Side-chain substitutions in a minibinder against 2-iminobutanoate/2-iminopropanoate deaminase

The surface that the binder covered on 2-iminobutanoate/2-iminopropanoate deaminase centred on an alanine-rich helix, bordered by part of another helix and by strands and loops bearing several charged residues. The binder was a helical protein of 90 residues. All structures, and all judgments of whether a change strengthened, weakened or preserved binding, were computed rather than measured.

Target sequence: MVQRFDVGPRLSEMAIHNGTVYLAGQVPDDTTQDIEGQTRQVLAAIDALLARAGTDKTRLLMVQIFLADLADYDGMNRVWDAWVPAGHTPPRATVQARLANPAWKIEIVATAAL

Starting binder sequence: HLSLREKAELLRRYMAERGLPLSRSEAYAMVVYYSRMAEARRRGDEEQLRFYEEAFDIMIRRYLRRRGRRPGEAAERFARLTDEFFELVV

In the starting model, the binder's third helix laid F51, A55, I58 and M59 along the target's central helix, while R62, R65 and R66 reached acidic target residues nearby. Its second helix contributed S25, A29 and Y33. Each variant was built from and compared with the incumbent, the best design up to that point.

When V32->F was applied to the binder, predicted binding stayed about level. On the second helix, valine had only grazed target A51, whereas phenylalanine lay against D47, A48 and A51. The binder shifted, however, bringing its Y28 onto target A51 and drawing its S25 from target F5 and R52 to D6. Gains and losses apparently cancelled, and the starting design remained the incumbent.

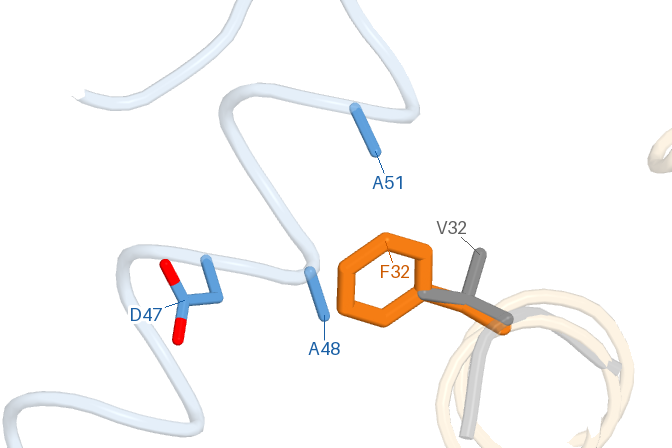
V32->F beside target D47, A48 and A51, with the old binder laid onto the new pose; the old side chain is gray, the new one orange and the target residues blue. Each close-up shows one of several predicted models, with close polar atoms joined by dashes; the text counts only contacts that most of the models share.

In the E54->T + R62->K variant, the binder's modelled hold on the target was weaker. Both positions lay on the third helix, where residue 54 made only glancing contact before and after. R62 had formed salt bridges with target E13 and D29 and a hydrogen bond to Q26; lysine kept E13 and Q26 but lost D29. Arginine's broader charged group may have spanned the acids better, although neither substitution was tested alone.

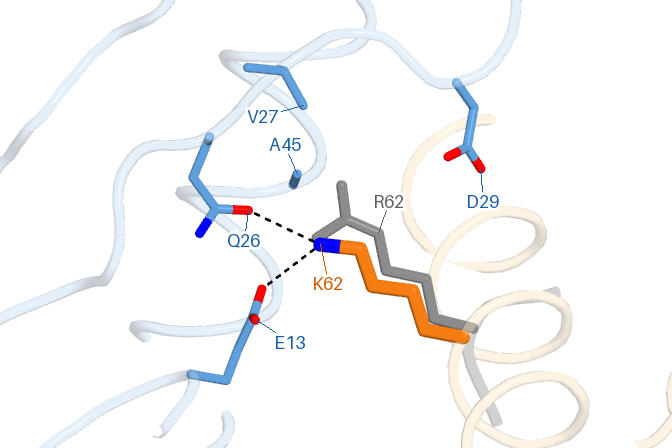
R62->K with target E13, Q26, V27, D29 and A45.

For R65->E, computed binding deteriorated sharply relative to the incumbent. This third-helix arginine had paired with target D29, and the variant could not be placed reliably on the target. Replacing an attraction with repulsion between two acids was a plausible cause.

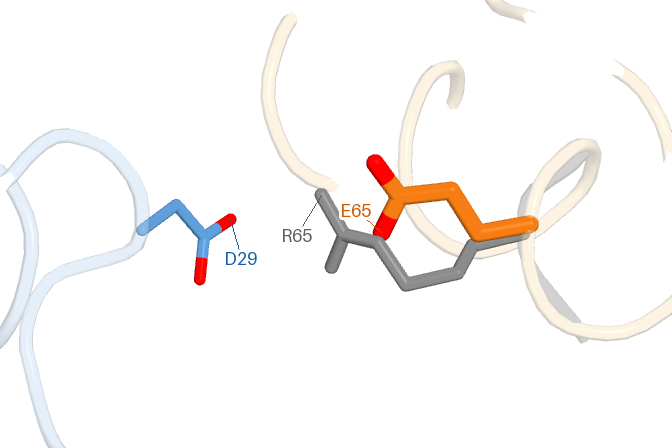
R65->E near target D29, with the variant laid onto the earlier design's pose.

With S25->Q + V32->F applied, predicted binding went down. Binder S25 had rested against target F5 and R52 and hydrogen-bonded to R52, but glutamine merely brushed D6 and R52. F32 again covered target D47, A48 and A51, and the pose shifted, costing binder A29 its packing. Since V32->F alone had been neutral, the longer side chain at position 25 was the likelier liability.

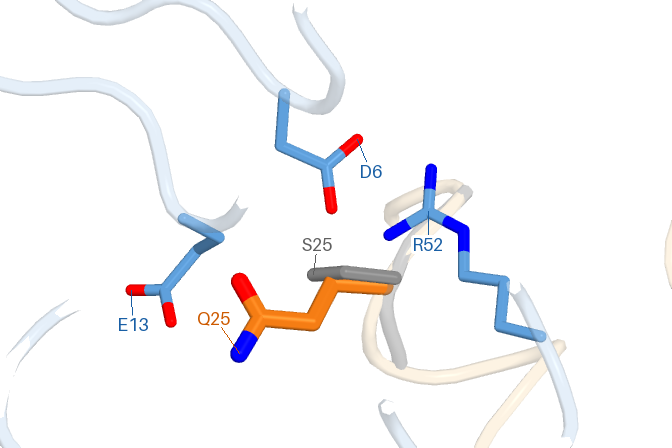
S25->Q with target D6, E13 and R52, the old binder superimposed on the new pose.

In the S23->W variant, the expected hold was far weaker. S23 sat in a binder loop, just within reach of target R52. No dependable pose emerged with tryptophan, which perhaps was too bulky for this edge of the interface.

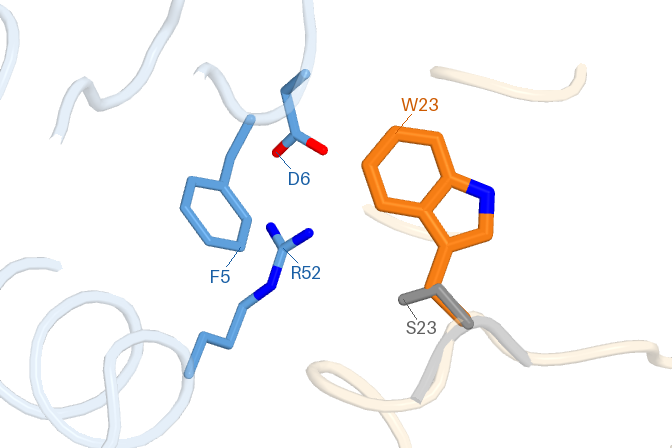
S23->W beside target F5, D6 and R52, with the variant placed on the earlier design's pose.

Relative to the incumbent, E54->R caused a large decline in predicted binding. The binder's glutamate had lain at the fringe of target R40 and Q41. Arginine would have brought a positive charge close to R40, but the variant's placement was too uncertain to confirm that repulsion.

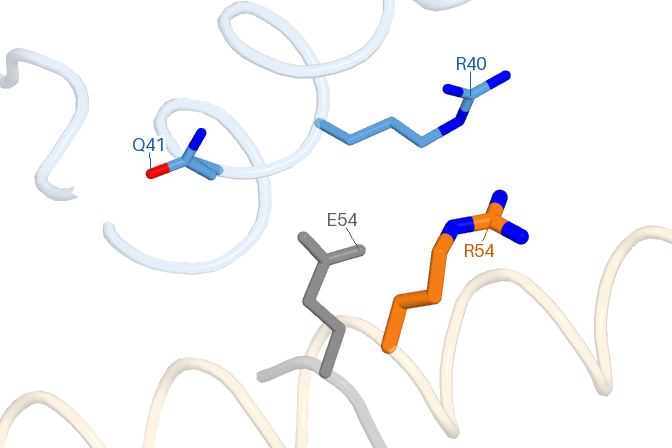
E54->R with target R40 and Q41.

When S25->W was introduced, computed binding fell steeply. Serine had fitted against target F5 and R52 while hydrogen-bonding to the latter. A large indole ring probably could not occupy the same space, and no convincing complex was obtained.

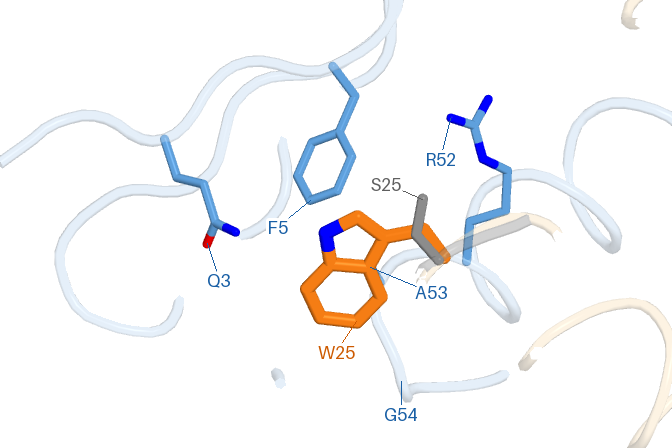
S25->W among target Q3, F5, R52, A53 and G54, with the variant laid onto the earlier design's pose.

In the E54->H + R66->K variant, the modelled hold was much weaker. Binder R66, on the third helix, had packed against target D6 and formed a salt bridge with it, despite the nearby positive charge of target R52. Lysine retained the charge with less reach, while histidine removed an acid near target R40. With both changed and no trustworthy pose, the loss could not be assigned to either.

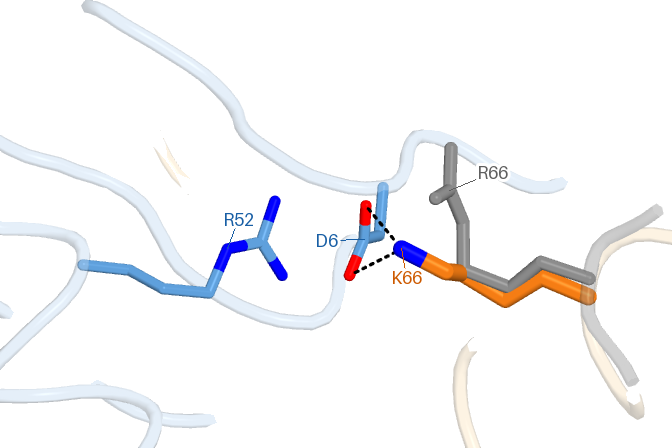
R66->K with target D6 and R52.

For A29->G, predicted binding improved over the incumbent. Alanine on the second helix had pressed against target A51 and R52. Glycine scarcely reached them, but binder V32 now settled against A51. Although glycine usually destabilizes a helix, removing the methyl group may have allowed a closer fit here. This variant became the incumbent, and G29 was carried forward.

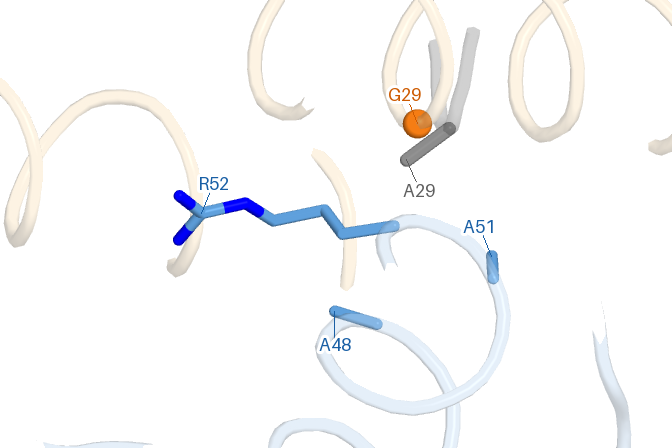
A29->G opposite target A48, A51 and R52.

When I58->N was applied to this new incumbent, expected binding dropped greatly. Isoleucine had packed against target Q41, and the asparagine variant had no well-defined position on the target. A polar amide was presumably a poor replacement for a hydrocarbon, since burying it is costly without hydrogen-bond partners.

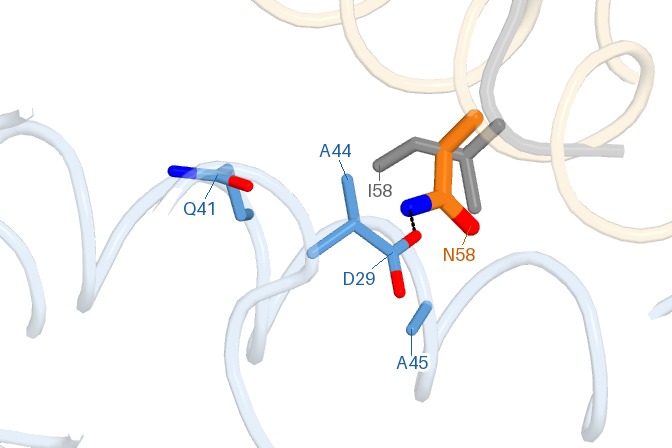
I58->N with target D29, Q41, A44 and A45.

In the E54->I variant, the predicted hold was far weaker. In the incumbent, binder E54 lay against target R40; isoleucine touched both R40 and A44. Elsewhere, binder Q48 gained a hydrogen bond to target K57 and binder F51 reached target V79, while binder R50 approached the like charge of R40. These mostly favorable contacts did not explain so large a loss.

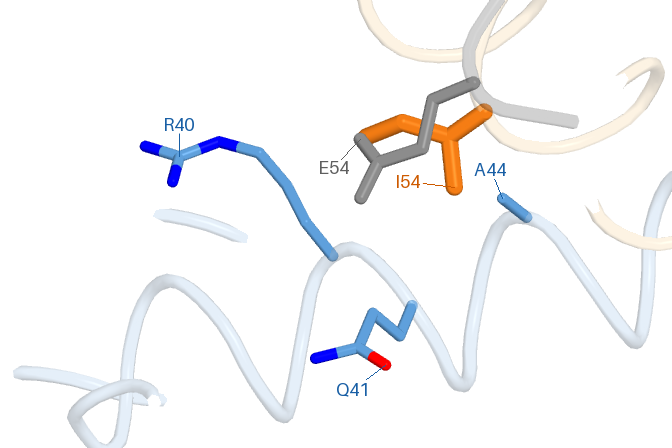
E54->I beside target R40, Q41 and A44.

For A55->F + R66->Y, computed binding deteriorated severely against the incumbent. Binder A55 had sat directly on target A44, probably leaving little room for a ring, and tyrosine could not reproduce the salt bridge from binder R66 to target D6. Either change could have accounted for the absence of a reliable pose.

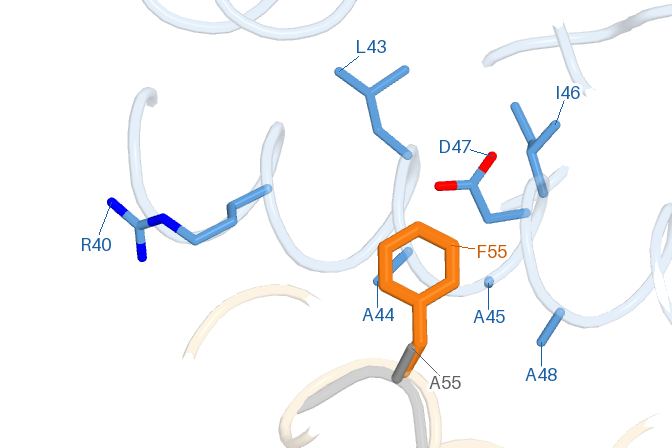
A55->F with target R40 and L43 through A48, the variant superimposed on the earlier design's pose.

With Y33->F + R36->Y applied to the second helix, predicted binding stayed essentially flat. Phenylalanine gave up tyrosine's hydrogen bond to target D47, kept its packing on D47 and A51, and added A48. Position 36 remained peripheral, skimming target D56, while binder Q48 gained hydrogen bonds to target K57 and the A82 backbone. The hydroxyl of Y33 thus seemed dispensable in this setting, but neither substitution was retained.

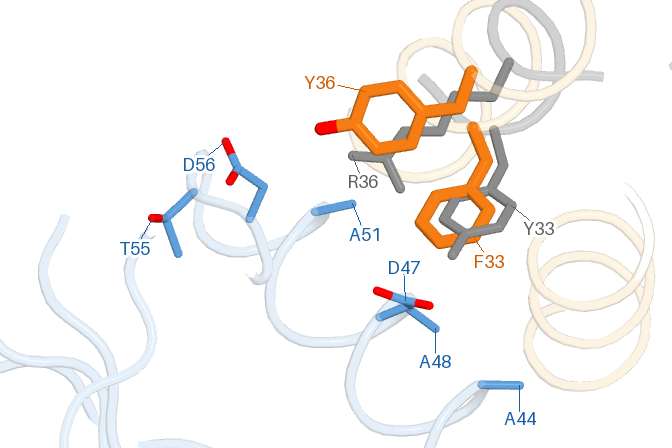
Y33->F + R36->Y with target A44, D47, A48, A51, T55 and D56.

In the S25->D variant, the modelled hold was weaker. Aspartate preserved the packing against target F5 and R52 and replaced the hydrogen bond to R52 with a salt bridge, so the local contacts offered no clear reason. The cost of stripping water from a carboxylate may have contributed, as may the approach of binder R50 to target R40.

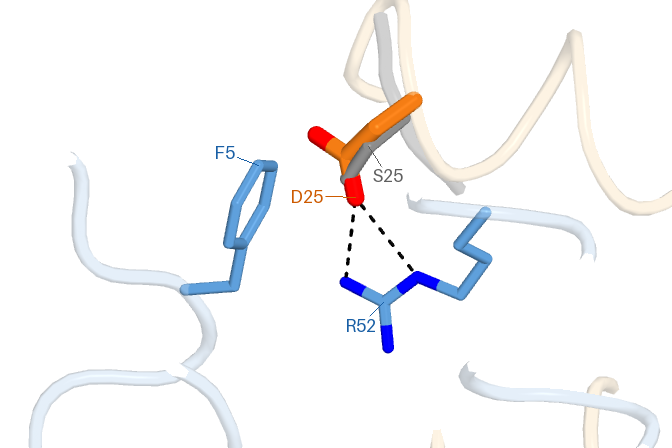
S25->D beside target F5 and R52.

Compared with the incumbent, E54->D worsened predicted binding. Both acids lay against target R40, although aspartate was shorter by a methylene group. Binder Q48 gained hydrogen bonds, but binder R50 again came near R40. Keeping the negative charge at position 54 was evidently not sufficient.

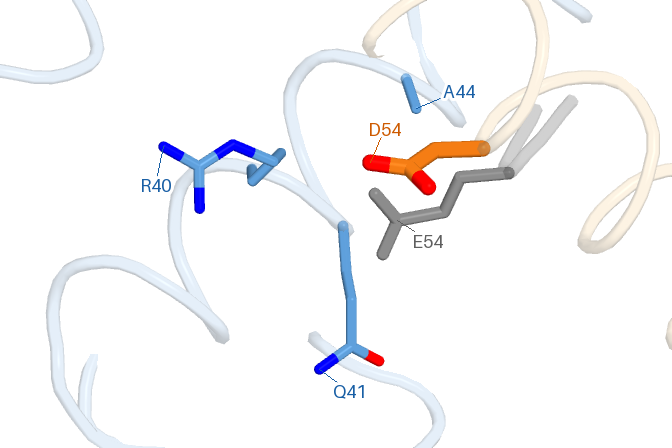
E54->D with target R40, Q41 and A44.

When Y33->L + E54->M was applied, computed binding rose greatly. Leucine gave up tyrosine's contacts with target D47 and rested on A48 and A51, while methionine extended the packing at position 54 from target R40 to Q41 and A44. Binder R36 gained a hydrogen bond to the target's T55 backbone, and binder Q48 bonded to target K57 and the A82 backbone. Nonpolar side chains plausibly suited the exposed alanines, though neither substitution was isolated. Both joined G29 in the new incumbent.

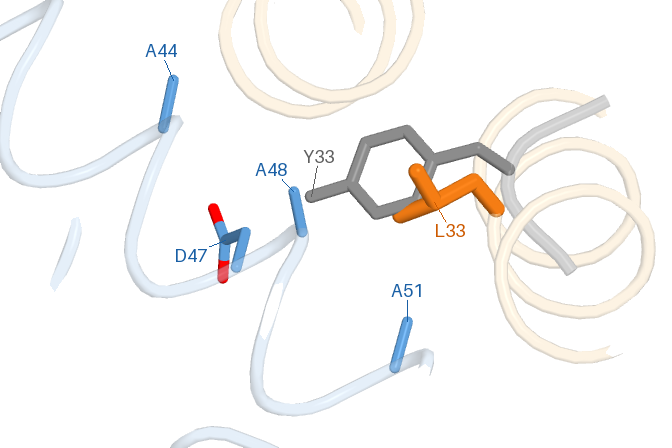
Y33->L opposite target A44, D47, A48 and A51.

In the R36->Y + M54->E variant, the predicted hold was about unchanged. Tyrosine lost arginine's hydrogen bond to the target's T55 backbone and its packing on D56, while the restored glutamate met target R40, Q41 and A44 as methionine had. This suggested that methionine was not essential once L33 was present, although the accompanying change left that uncertain. The incumbent kept R36 and M54.

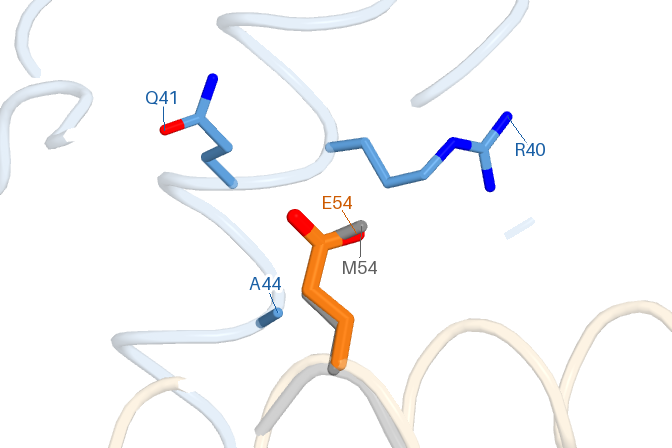
M54->E with target R40, Q41 and A44.

For A55->Y, expected binding fell far below that of the incumbent. The binder's alanine had nestled against target A44 and A48, and tyrosine yielded no credible arrangement of the complex. This single substitution supported the inference that the helices met too closely there to admit an aromatic ring.

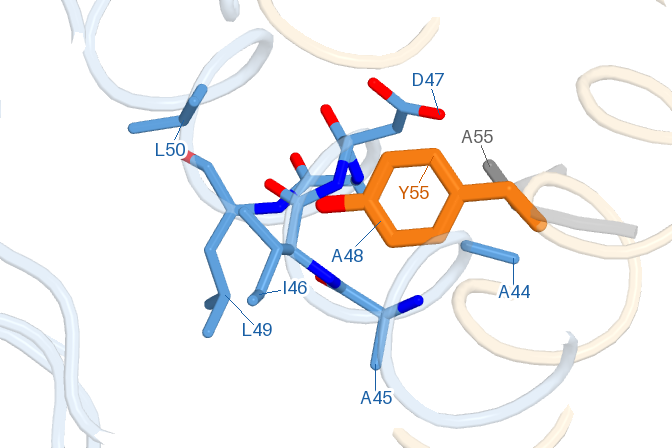
A55->Y beside target A44 through L50, with the variant laid onto the earlier design's pose.

With G29->D + F51->M applied, predicted binding went down sharply. Aspartate formed a salt bridge with target R52 but lay near the like charge of D6, and binder S25 lost its contacts with target F5 and R52. Binder F51 had touched target R40, L43, V79, A82 and W83, whereas methionine reached only L43, A44 and W83. Crowding at position 29, poorer filling of the hydrophobic patch, or both may have been responsible.

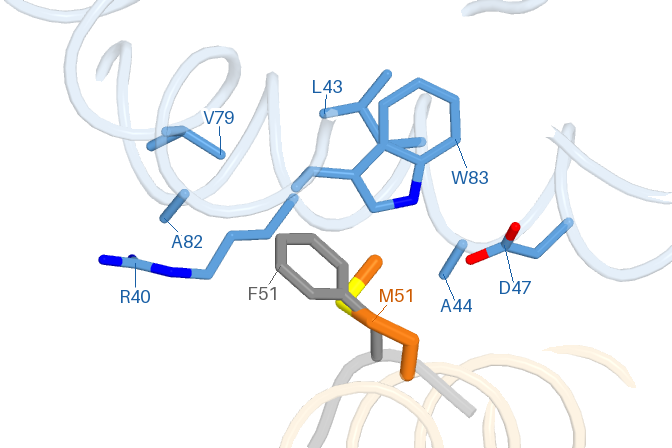
F51->M among target R40, L43, A44, D47, V79, A82 and W83.

The highest-ranked design of the series therefore carried A29->G + Y33->L + E54->M. Its predicted binding was far better than that of the start, and its interface was modelled with confidence.

Final binder sequence: HLSLREKAELLRRYMAERGLPLSRSEAYGMVVLYSRMAEARRRGDEEQLRFYEMAFDIMIRRYLRRRGRRPGEAAERFARLTDEFFELVV

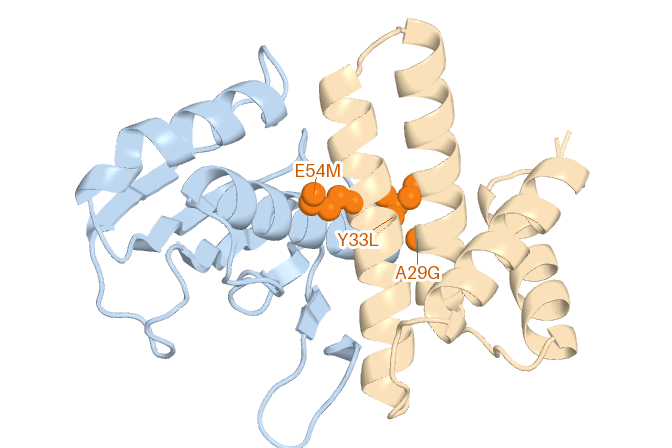
The whole final complex, with the target pale blue, the binder pale orange and the side chains that differ from the start shown as orange spheres.

Overall, the predictions favored a close, largely nonpolar fit over target A44, A45, A48 and A51. On the binder, this meant very small residues at positions 29 and 55, surrounded by the aliphatic side chains of V32, L33, I58 and M59, with aromatic F51 on the patch formed by target L43, V79, A82 and W83. Binder position 54 accepted long methionine or glutamate alongside L33, whereas arginine, isoleucine and aspartate fared poorly alongside Y33.

Around that core, the models favored a small, neutral serine at binder position 25, facing target F5 and R52, and arginines at 62 and 66, facing target E13 and D6. Arginine was also preferred to glutamate at 65, although its salt bridge to target D29 was absent from the final model. Binder R36, Q48 and Y52 supplied hydrogen bonds along the rim. The changes to avoid, by these predictions, were large rings at binder positions 23, 25 and 55, a polar amide at 58, reversed charges at 54 and 65, and an acid at 29 combined with loss of the ring at 51.